Mutating a minibinder against a barstar domain-containing protein from Flavobacteriaceae

Target sequence: MNYQGIVLFNNVDHFDKAINNYEDNDAKIIEFDIEEISNSQQLHFELKSRLYLPSYYNNTFESLLECMLEYEIDEDGLVLIFEQMDKLPFKNLYSLLDVFATVAKAKQEEGLKFVVLAQVDNAYFKLYKPLNTPDFICWNEKEKK

Starting binder, 66 residues: KKSKKSDKKDGKSKSSKPDASERRSKLVKAFRAYRNADGENWEAFPLEFEAELREYMAVRRERRKA

The predicted pose of the binder on its target:
Amino acid sequence: MNYQGIVLFNNVDHFDKAINNYEDNDAKIIEFDIEEISNSQQLHFELKSRLYLPSYYNNTFESLLECMLEYEIDEDGLVLIFEQMDKLPFKNLYSLLDVFATVAKAKQEEGLKFVVLAQVDNAYFKLYKPLNTPDFICWNEKEKK
Amino acid sequence: KKSKKSDKKDGKSKSSKPDASERRSKLVKAFRAYRNADGENWEAFPLEFEAELREYMAVRRERRKA
Repeated sequence: MNYQGIVLFNNVDHFDKAINNYEDNDAKIIEFDIEEISNSQQLHFELKSRLYLPSYYNNTFESLLECMLEYEIDEDGLVLIFEQMDKLPFKNLYSLLDVFATVAKAKQEEGLKFVVLAQVDNAYFKLYKPLNTPDFICWNEKEKK
Repeated sequence: KKSKKSDKKDGKSKSSKPDASERRSKLVKAFRAYRNADGENWEAFPLEFEAELREYMAVRRERRKA
């Protein structure tokens, strides 16, 4: 129950239970709905809007990394929620996961909790290329096969 | 009067407050390089990126103490 970084879920009941657990622990929760995002520009717009990223965010994953490394996380932690995350085009999905894994590593060094709960519809979802920060992504324990 | 401009370019290395801007720029460049990489040499990029991340986090840690 002490995740740091990205946690993948294929089972919606496990996903919902994880969300409820973090809500019960007063973590700050920000939810993203990928079905409302049809292209890369909309993805970056939703990221900027829901995370309240500063005006110098320029709709690139490099800028997202910069902004999130400086992002203030309180003692209760930050949880991002992505439903149907595997609907994103692979390049966007890969880059987004890589940013989040890197931020999770950096925030762990500061003693801060940063978790991304990612539900995927594809039970065989797999990255064909390792992330830059490969140790901060995992399947939920009950879904490891 | 122009010679004073070149004197300032070396002064940051002696500041007690570490400059995160240079470290951030190097980290971003390493991130982009791996993202754009195709082919078989993927193993080298994570090591380079990890080193730049470590340097960036160290500078941030010192800024918090200062």

The site is a helical face of the target, where nonpolar F61, L65, L69 and V99 lie among the acidic E62, E66, E70, E109 and E110, beside a loop carrying N132. The binder covers it with two helices. All structures and binding effects here are inferred by computation, not observed. Each mutant is built on the best design so far, called the reference, which at first is the starting binder.

The first mutant is L27S+R64K. Binder L27 rests on target L65, and binder R64 forms a salt bridge with target E110. The pair, placed in the reference, is predicted to shift binding unfavorably. No reliable pose emerges. Lysine keeps the charge while serine gives up nonpolar surface, which makes L27S the likelier cause, though neither is tested alone.

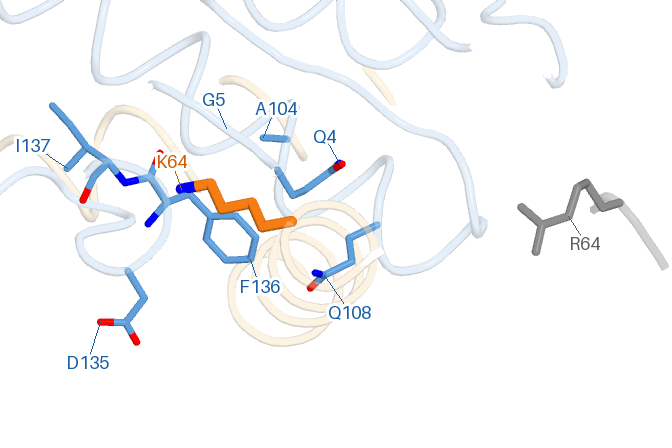
R64K overlaid on the earlier pose, with the old side chain gray, the new one orange and target residues, including A104, Q108 and D135, blue. Here and below, any dashes link polar atoms that lie close in one sampled model; the description keeps to bonds found in a majority of the models.

Next is F49H, where the binder's phenylalanine lies against target T102 and N132. The short version of the prediction: likely worse binding. The model cannot place this mutant with confidence. Histidine keeps a ring but is smaller and more polar, so ring shape alone seems insufficient here.

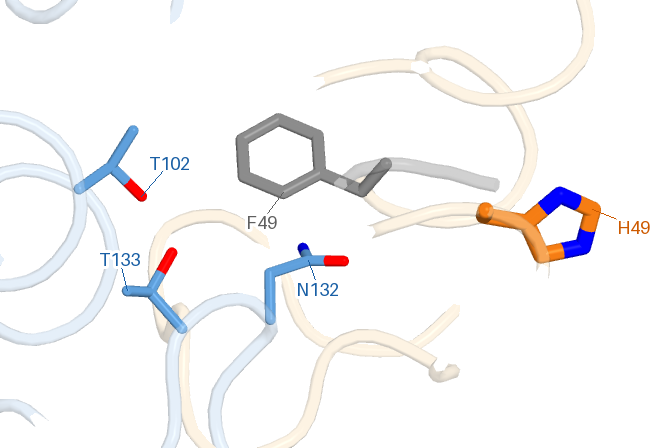
F49H overlaid on the earlier pose, with target T102, N132 and T133.

F31N+R60Y changes both helices. Binder F31 sits among target F61, E62, L65, D98 and V99. Binder R60 hydrogen-bonds to the backbone of target L69 and pairs with E110, close to the like-charged K107. With both mutations applied, predicted binding is reduced. The pose is uncertain. A small amide probably fills the space around F31 poorly, but the loss of the arginine could also contribute.

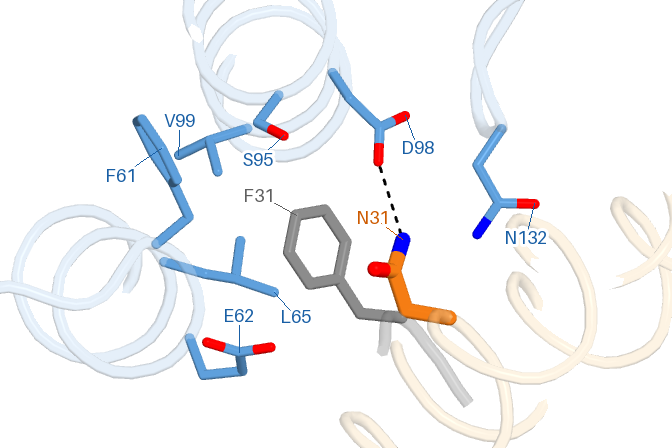
F31N with target F61, E62, L65, D98 and V99.

F31T+F49H replaces the binder ring that meets target L65 and V99, along with the one that meets T102 and N132. In simulations of the complex, this mutant is predicted to bind less favorably than the reference. It settles into no dependable pose. F49H already loses on its own, so the result says little about threonine beyond its failure to compensate.

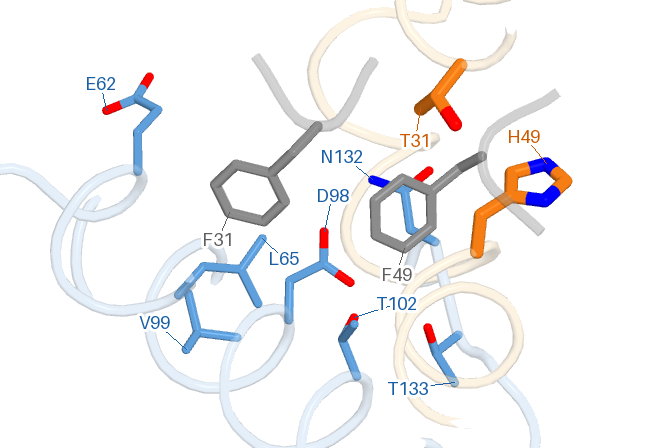
F31T+F49H overlaid on the earlier pose, with target L65, V99, T102 and N132.

F31P puts proline in the binder's first helix, at the position facing target F61, L65 and V99. Set against the reference, it is a weaker predicted binder. Its contacts cannot be assigned. Proline removes both the large ring and a backbone NH that the helix uses, so a cavity and a distorted helix are both plausible.

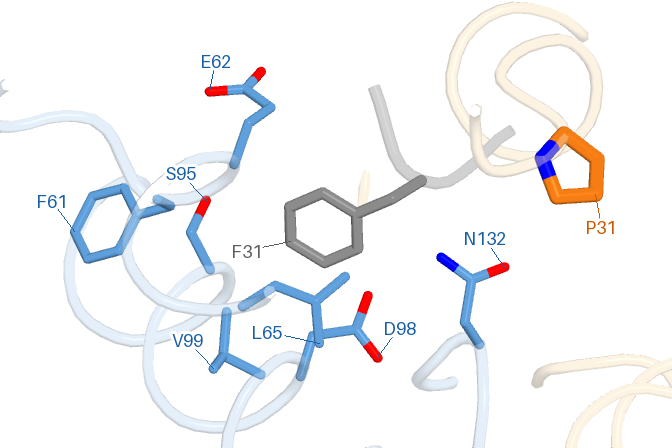
F31P with target F61, E62, L65 and V99.

In L27Q+R60F, the binder exchanges the leucine touching target L65 and the arginine reaching target L69 and E110. Placed in the reference, these mutations shift modelled binding unfavorably. The docking is again unclear. Both polar replacements of L27 and both aromatic replacements of R60 have now lost, but always alongside another mutation, so the blame cannot be divided.

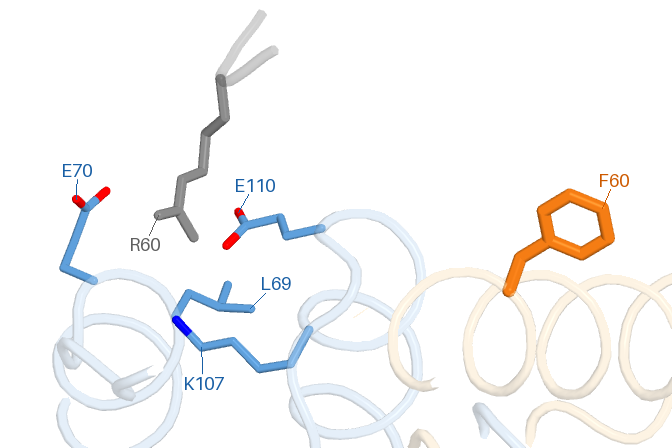
R60F overlaid on the earlier pose, with target L69, E70, K107 and E110.

F49L+L53E alters neighboring turns of the binder's second helix. F49 contacts target T102 and N132, and L53 contacts target T102 and K105. The computed result, in short: likely worse binding. No convincing complex forms. Glutamate could in principle pair with K105, but it puts charge into a packed region of a largely acidic site, and leucine at 49 offers less surface than the ring. Either may be costly.

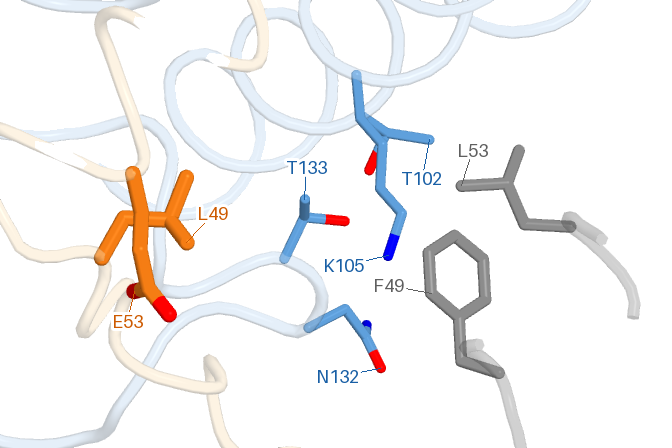
F49L+L53E overlaid on the earlier pose, with target T102, K105 and N132.

F31L+R35K keeps the chemical class of both residues. Binder F31 occupies the patch around target L65 and V99, and binder R35 forms a salt bridge with target E62. With the pair applied, binding is expected to be reduced. The model finds no trustworthy arrangement. Keeping hydrophobicity and charge is apparently not enough, perhaps because leucine is too small or lysine lacks the reach of arginine.

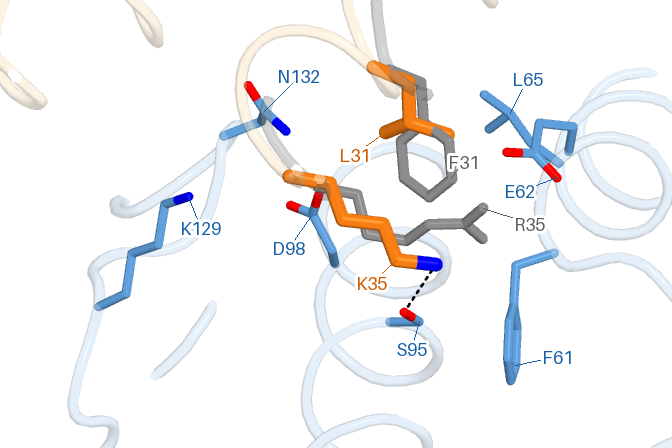
F31L+R35K with target F61, E62, L65 and D98.

A37M enlarges a binder loop residue that makes a backbone hydrogen bond with target K129. In the modelled complex, the mutant is expected to bind less favorably than the reference. Its placement is unresolved. A backbone bond need not depend on the side chain, so the contacts do not explain the loss, although crowding in the loop is possible.

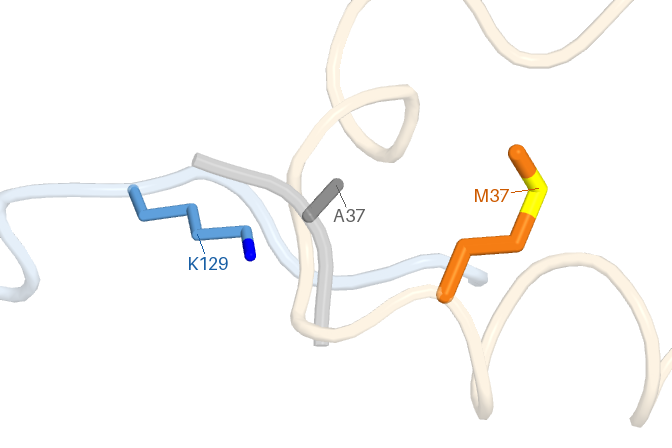
A37M overlaid on the earlier pose, with target K129.

P46K changes a proline in the binder's second helix that only grazes target N132. Set against the reference, this mutant is a stronger predicted binder, and it becomes the new reference. K46 now lies against N132. Binder Y34 gains a hydrogen bond to target D98 and lets go of K129, binder R24 and R35 gain contact with target E70 and F61 respectively, and binder F31 leaves D98. Removing proline may relax the helix, and a positive charge may suit the acidic target.

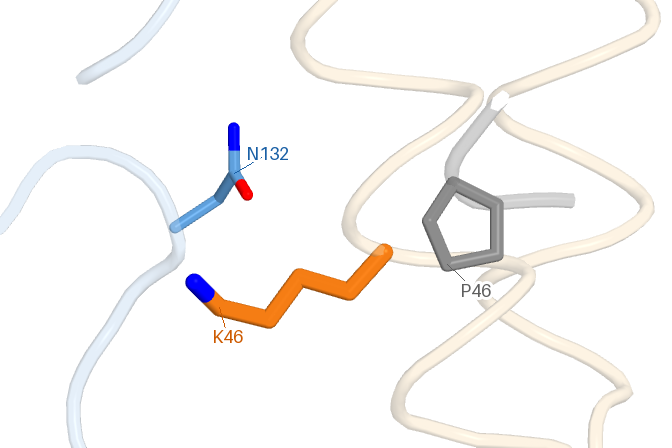
P46K with target N132, the old binder overlaid on the new pose.

M57N, on the reference that now carries K46, replaces a methionine spread across target K105, A106 and E109. The mutation is predicted to shift binding unfavorably. No well-defined pose results. The methionine probably covers A106 and the carbon stems of its charged neighbors, which a short, polar asparagine would do poorly.

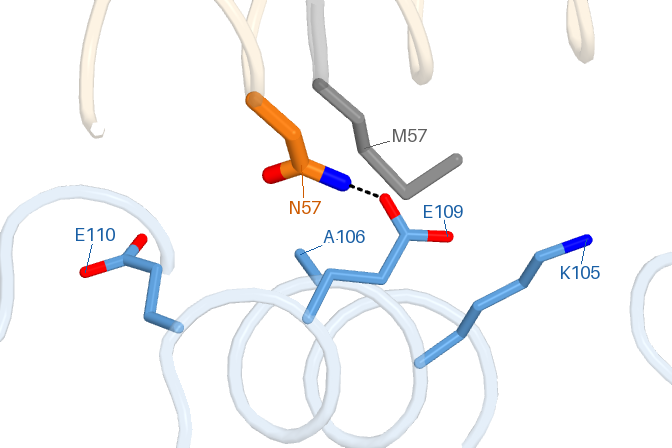
M57N with target K105, A106, E109 and E110.

F49R puts a long, positive side chain where the binder's ring meets target T102 and N132. The short version from the model: likely much worse binding. The complex cannot be placed reliably. Together with F49H, this suggests that the position needs a nonpolar ring, and that positive charge does not help everywhere on an acidic target.

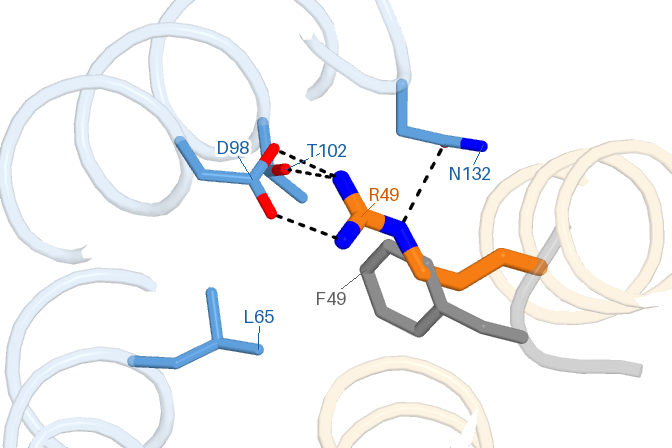
F49R with target L65, D98, T102 and N132.

N36Y changes a residue in the binder's first helix that has no consistent contact with the target. With it applied, computed binding is reduced. The pose is doubtful, and since no contact was there to lose, the interface offers no clear explanation.

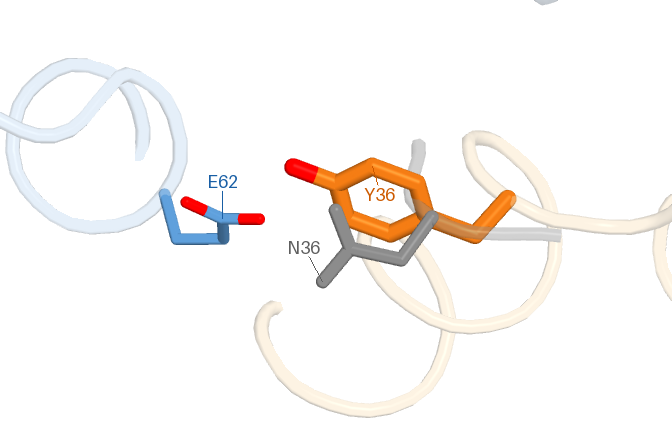
N36Y with target E62.

F31L+R60F combines mutations seen earlier with other partners. In the current reference, binder F31 touches target F61, E62, L65 and V99, while binder R60 bridges to target E70 and E110 near K107. In simulations, the mutant is predicted to bind far less favorably. No credible pose remains. Shrinking the central ring while trading salt bridges for a bulky aromatic may weaken the hold of both helices at once.

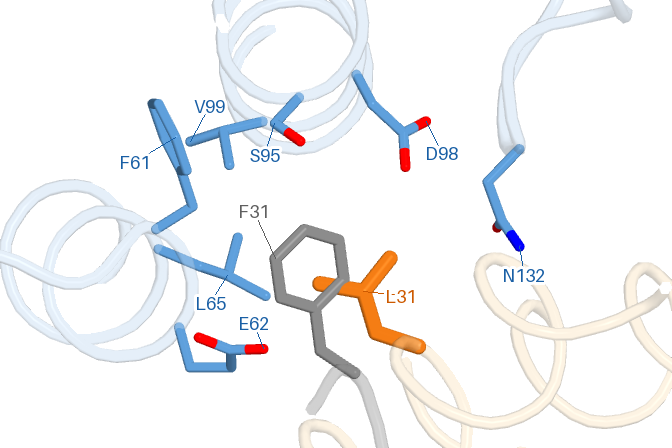
F31L with target F61, E62, L65 and V99.

F31W+E62Q enlarges the binder ring facing target F61, L65 and V99, and neutralizes the binder's own E62, which makes no lasting target contact. Set against the reference, the mutant is a stronger predicted binder, and both mutations are carried forward. W31 keeps the old contacts and extends to target D98, T102 and N132, with a hydrogen bond to T102 and a backbone hydrogen bond with N132. Binder R35 moves from target F61 and E62 to S95 and a salt bridge with D98, which binder Y34 releases. Q62 still makes no steady contact.

The indole probably fills the space better, in keeping with the losses in every mutant with a smaller residue at 31. Removing a negative charge may help too, and the two effects are not separated.

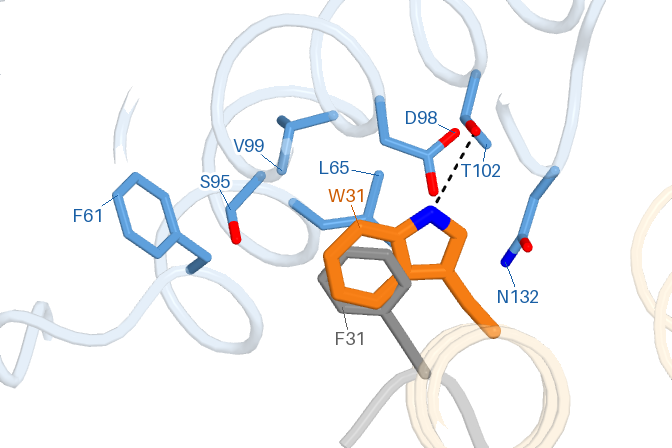
F31W with target F61, L65, V99, T102 and N132.

M57L returns to the binder methionine over target K105, A106 and E109. Placed in the reference, it shifts predicted binding favorably and is kept. L57 touches target A106, E109 and E110. Binder F49 gains target T133, while binder R61 loses a hydrogen bond to the backbone of target E109. Leucine is nonpolar, favors helices and is less flexible than methionine, which could explain why it gains where asparagine loses.

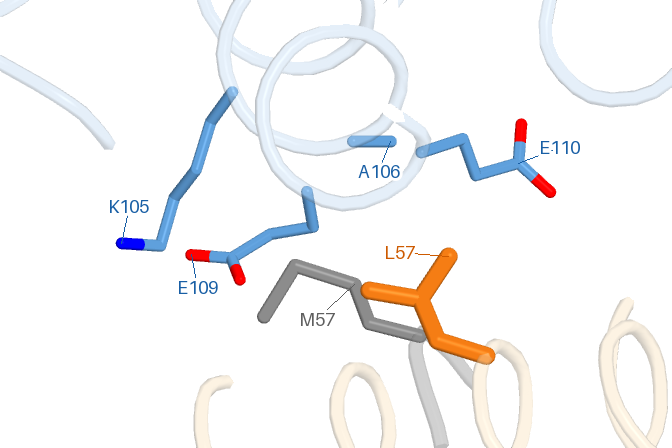
M57L with target K105, A106, E109 and E110.

In L53F+R60V, binder L53 starts against target K105 and A106, and binder R60 pairs with target E70 and E110 while lying close to K107. The prediction, in short: likely better binding, so this becomes the reference. F53 rests on target T102 and K105, and V60 on E109. Binder K17 gains a salt bridge with target E72, and binder Y56 and L57 pick up target A106 and K105 respectively. Binder L27 loses target L69, F49 loses T102, and R35 loses a backbone bond with K129.

The larger ring may cover the target helix better, and valine may relieve repulsion from K107 without the bulk of tyrosine or phenylalanine. Neither mutation is isolated, but the salt bridges of R60 appear dispensable in this combination.

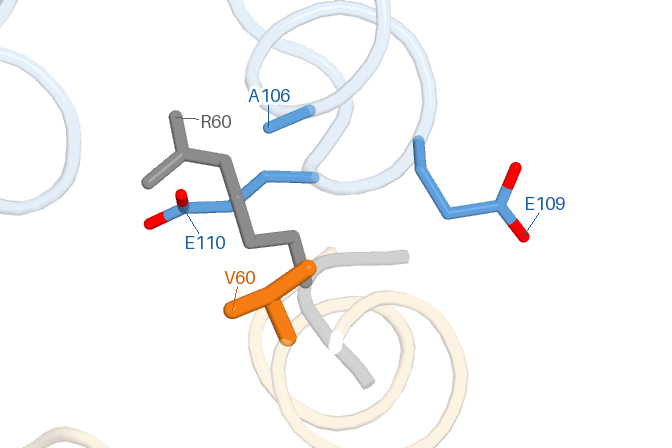
R60V with target A106, E109 and E110, the old binder overlaid on the new pose.

The best design overall carries F31W+P46K+L53F+M57L+R60V+E62Q. It is predicted to bind far better than the starting binder, and its interface is modelled with confidence.

Final sequence: KKSKKSDKKDGKSKSSKPDASERRSKLVKAWRAYRNADGENWEAFKLEFEAEFREYLAVVRQRRKA

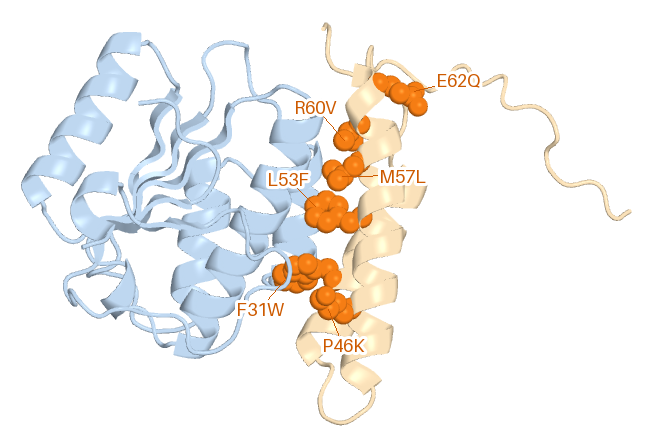
The final complex, with the target pale blue, the binder pale orange and side chains that differ from the start as orange spheres.

For this target, the predictions favor a nonpolar, aromatic center with positive charges around it. Binder position 31 does best with a large ring, the tryptophan spanning target F61, L65 and V99 and hydrogen-bonding to T102, with V28 beside it on L65. Position 49 favors phenylalanine against target N132. Further along that helix, the preferred design lays F53, Y56, L57 and a compact V60 over target L69, T102, K105, A106 and E109. At the rim, binder K17, R24, R35, R61 and R63 pair with target E72, E70, D98, E109 and E110 respectively, and lysine is favored over proline at binder position 46.

The predictions argue against smaller residues at 31, polar or charged residues at 49, a short polar residue at 57, and the bulky substitutions tried at 36 and 37. More tentatively, since they appear only in pairs, they also disfavor polar residues at 27, glutamate at 53 and aromatic rings at 60.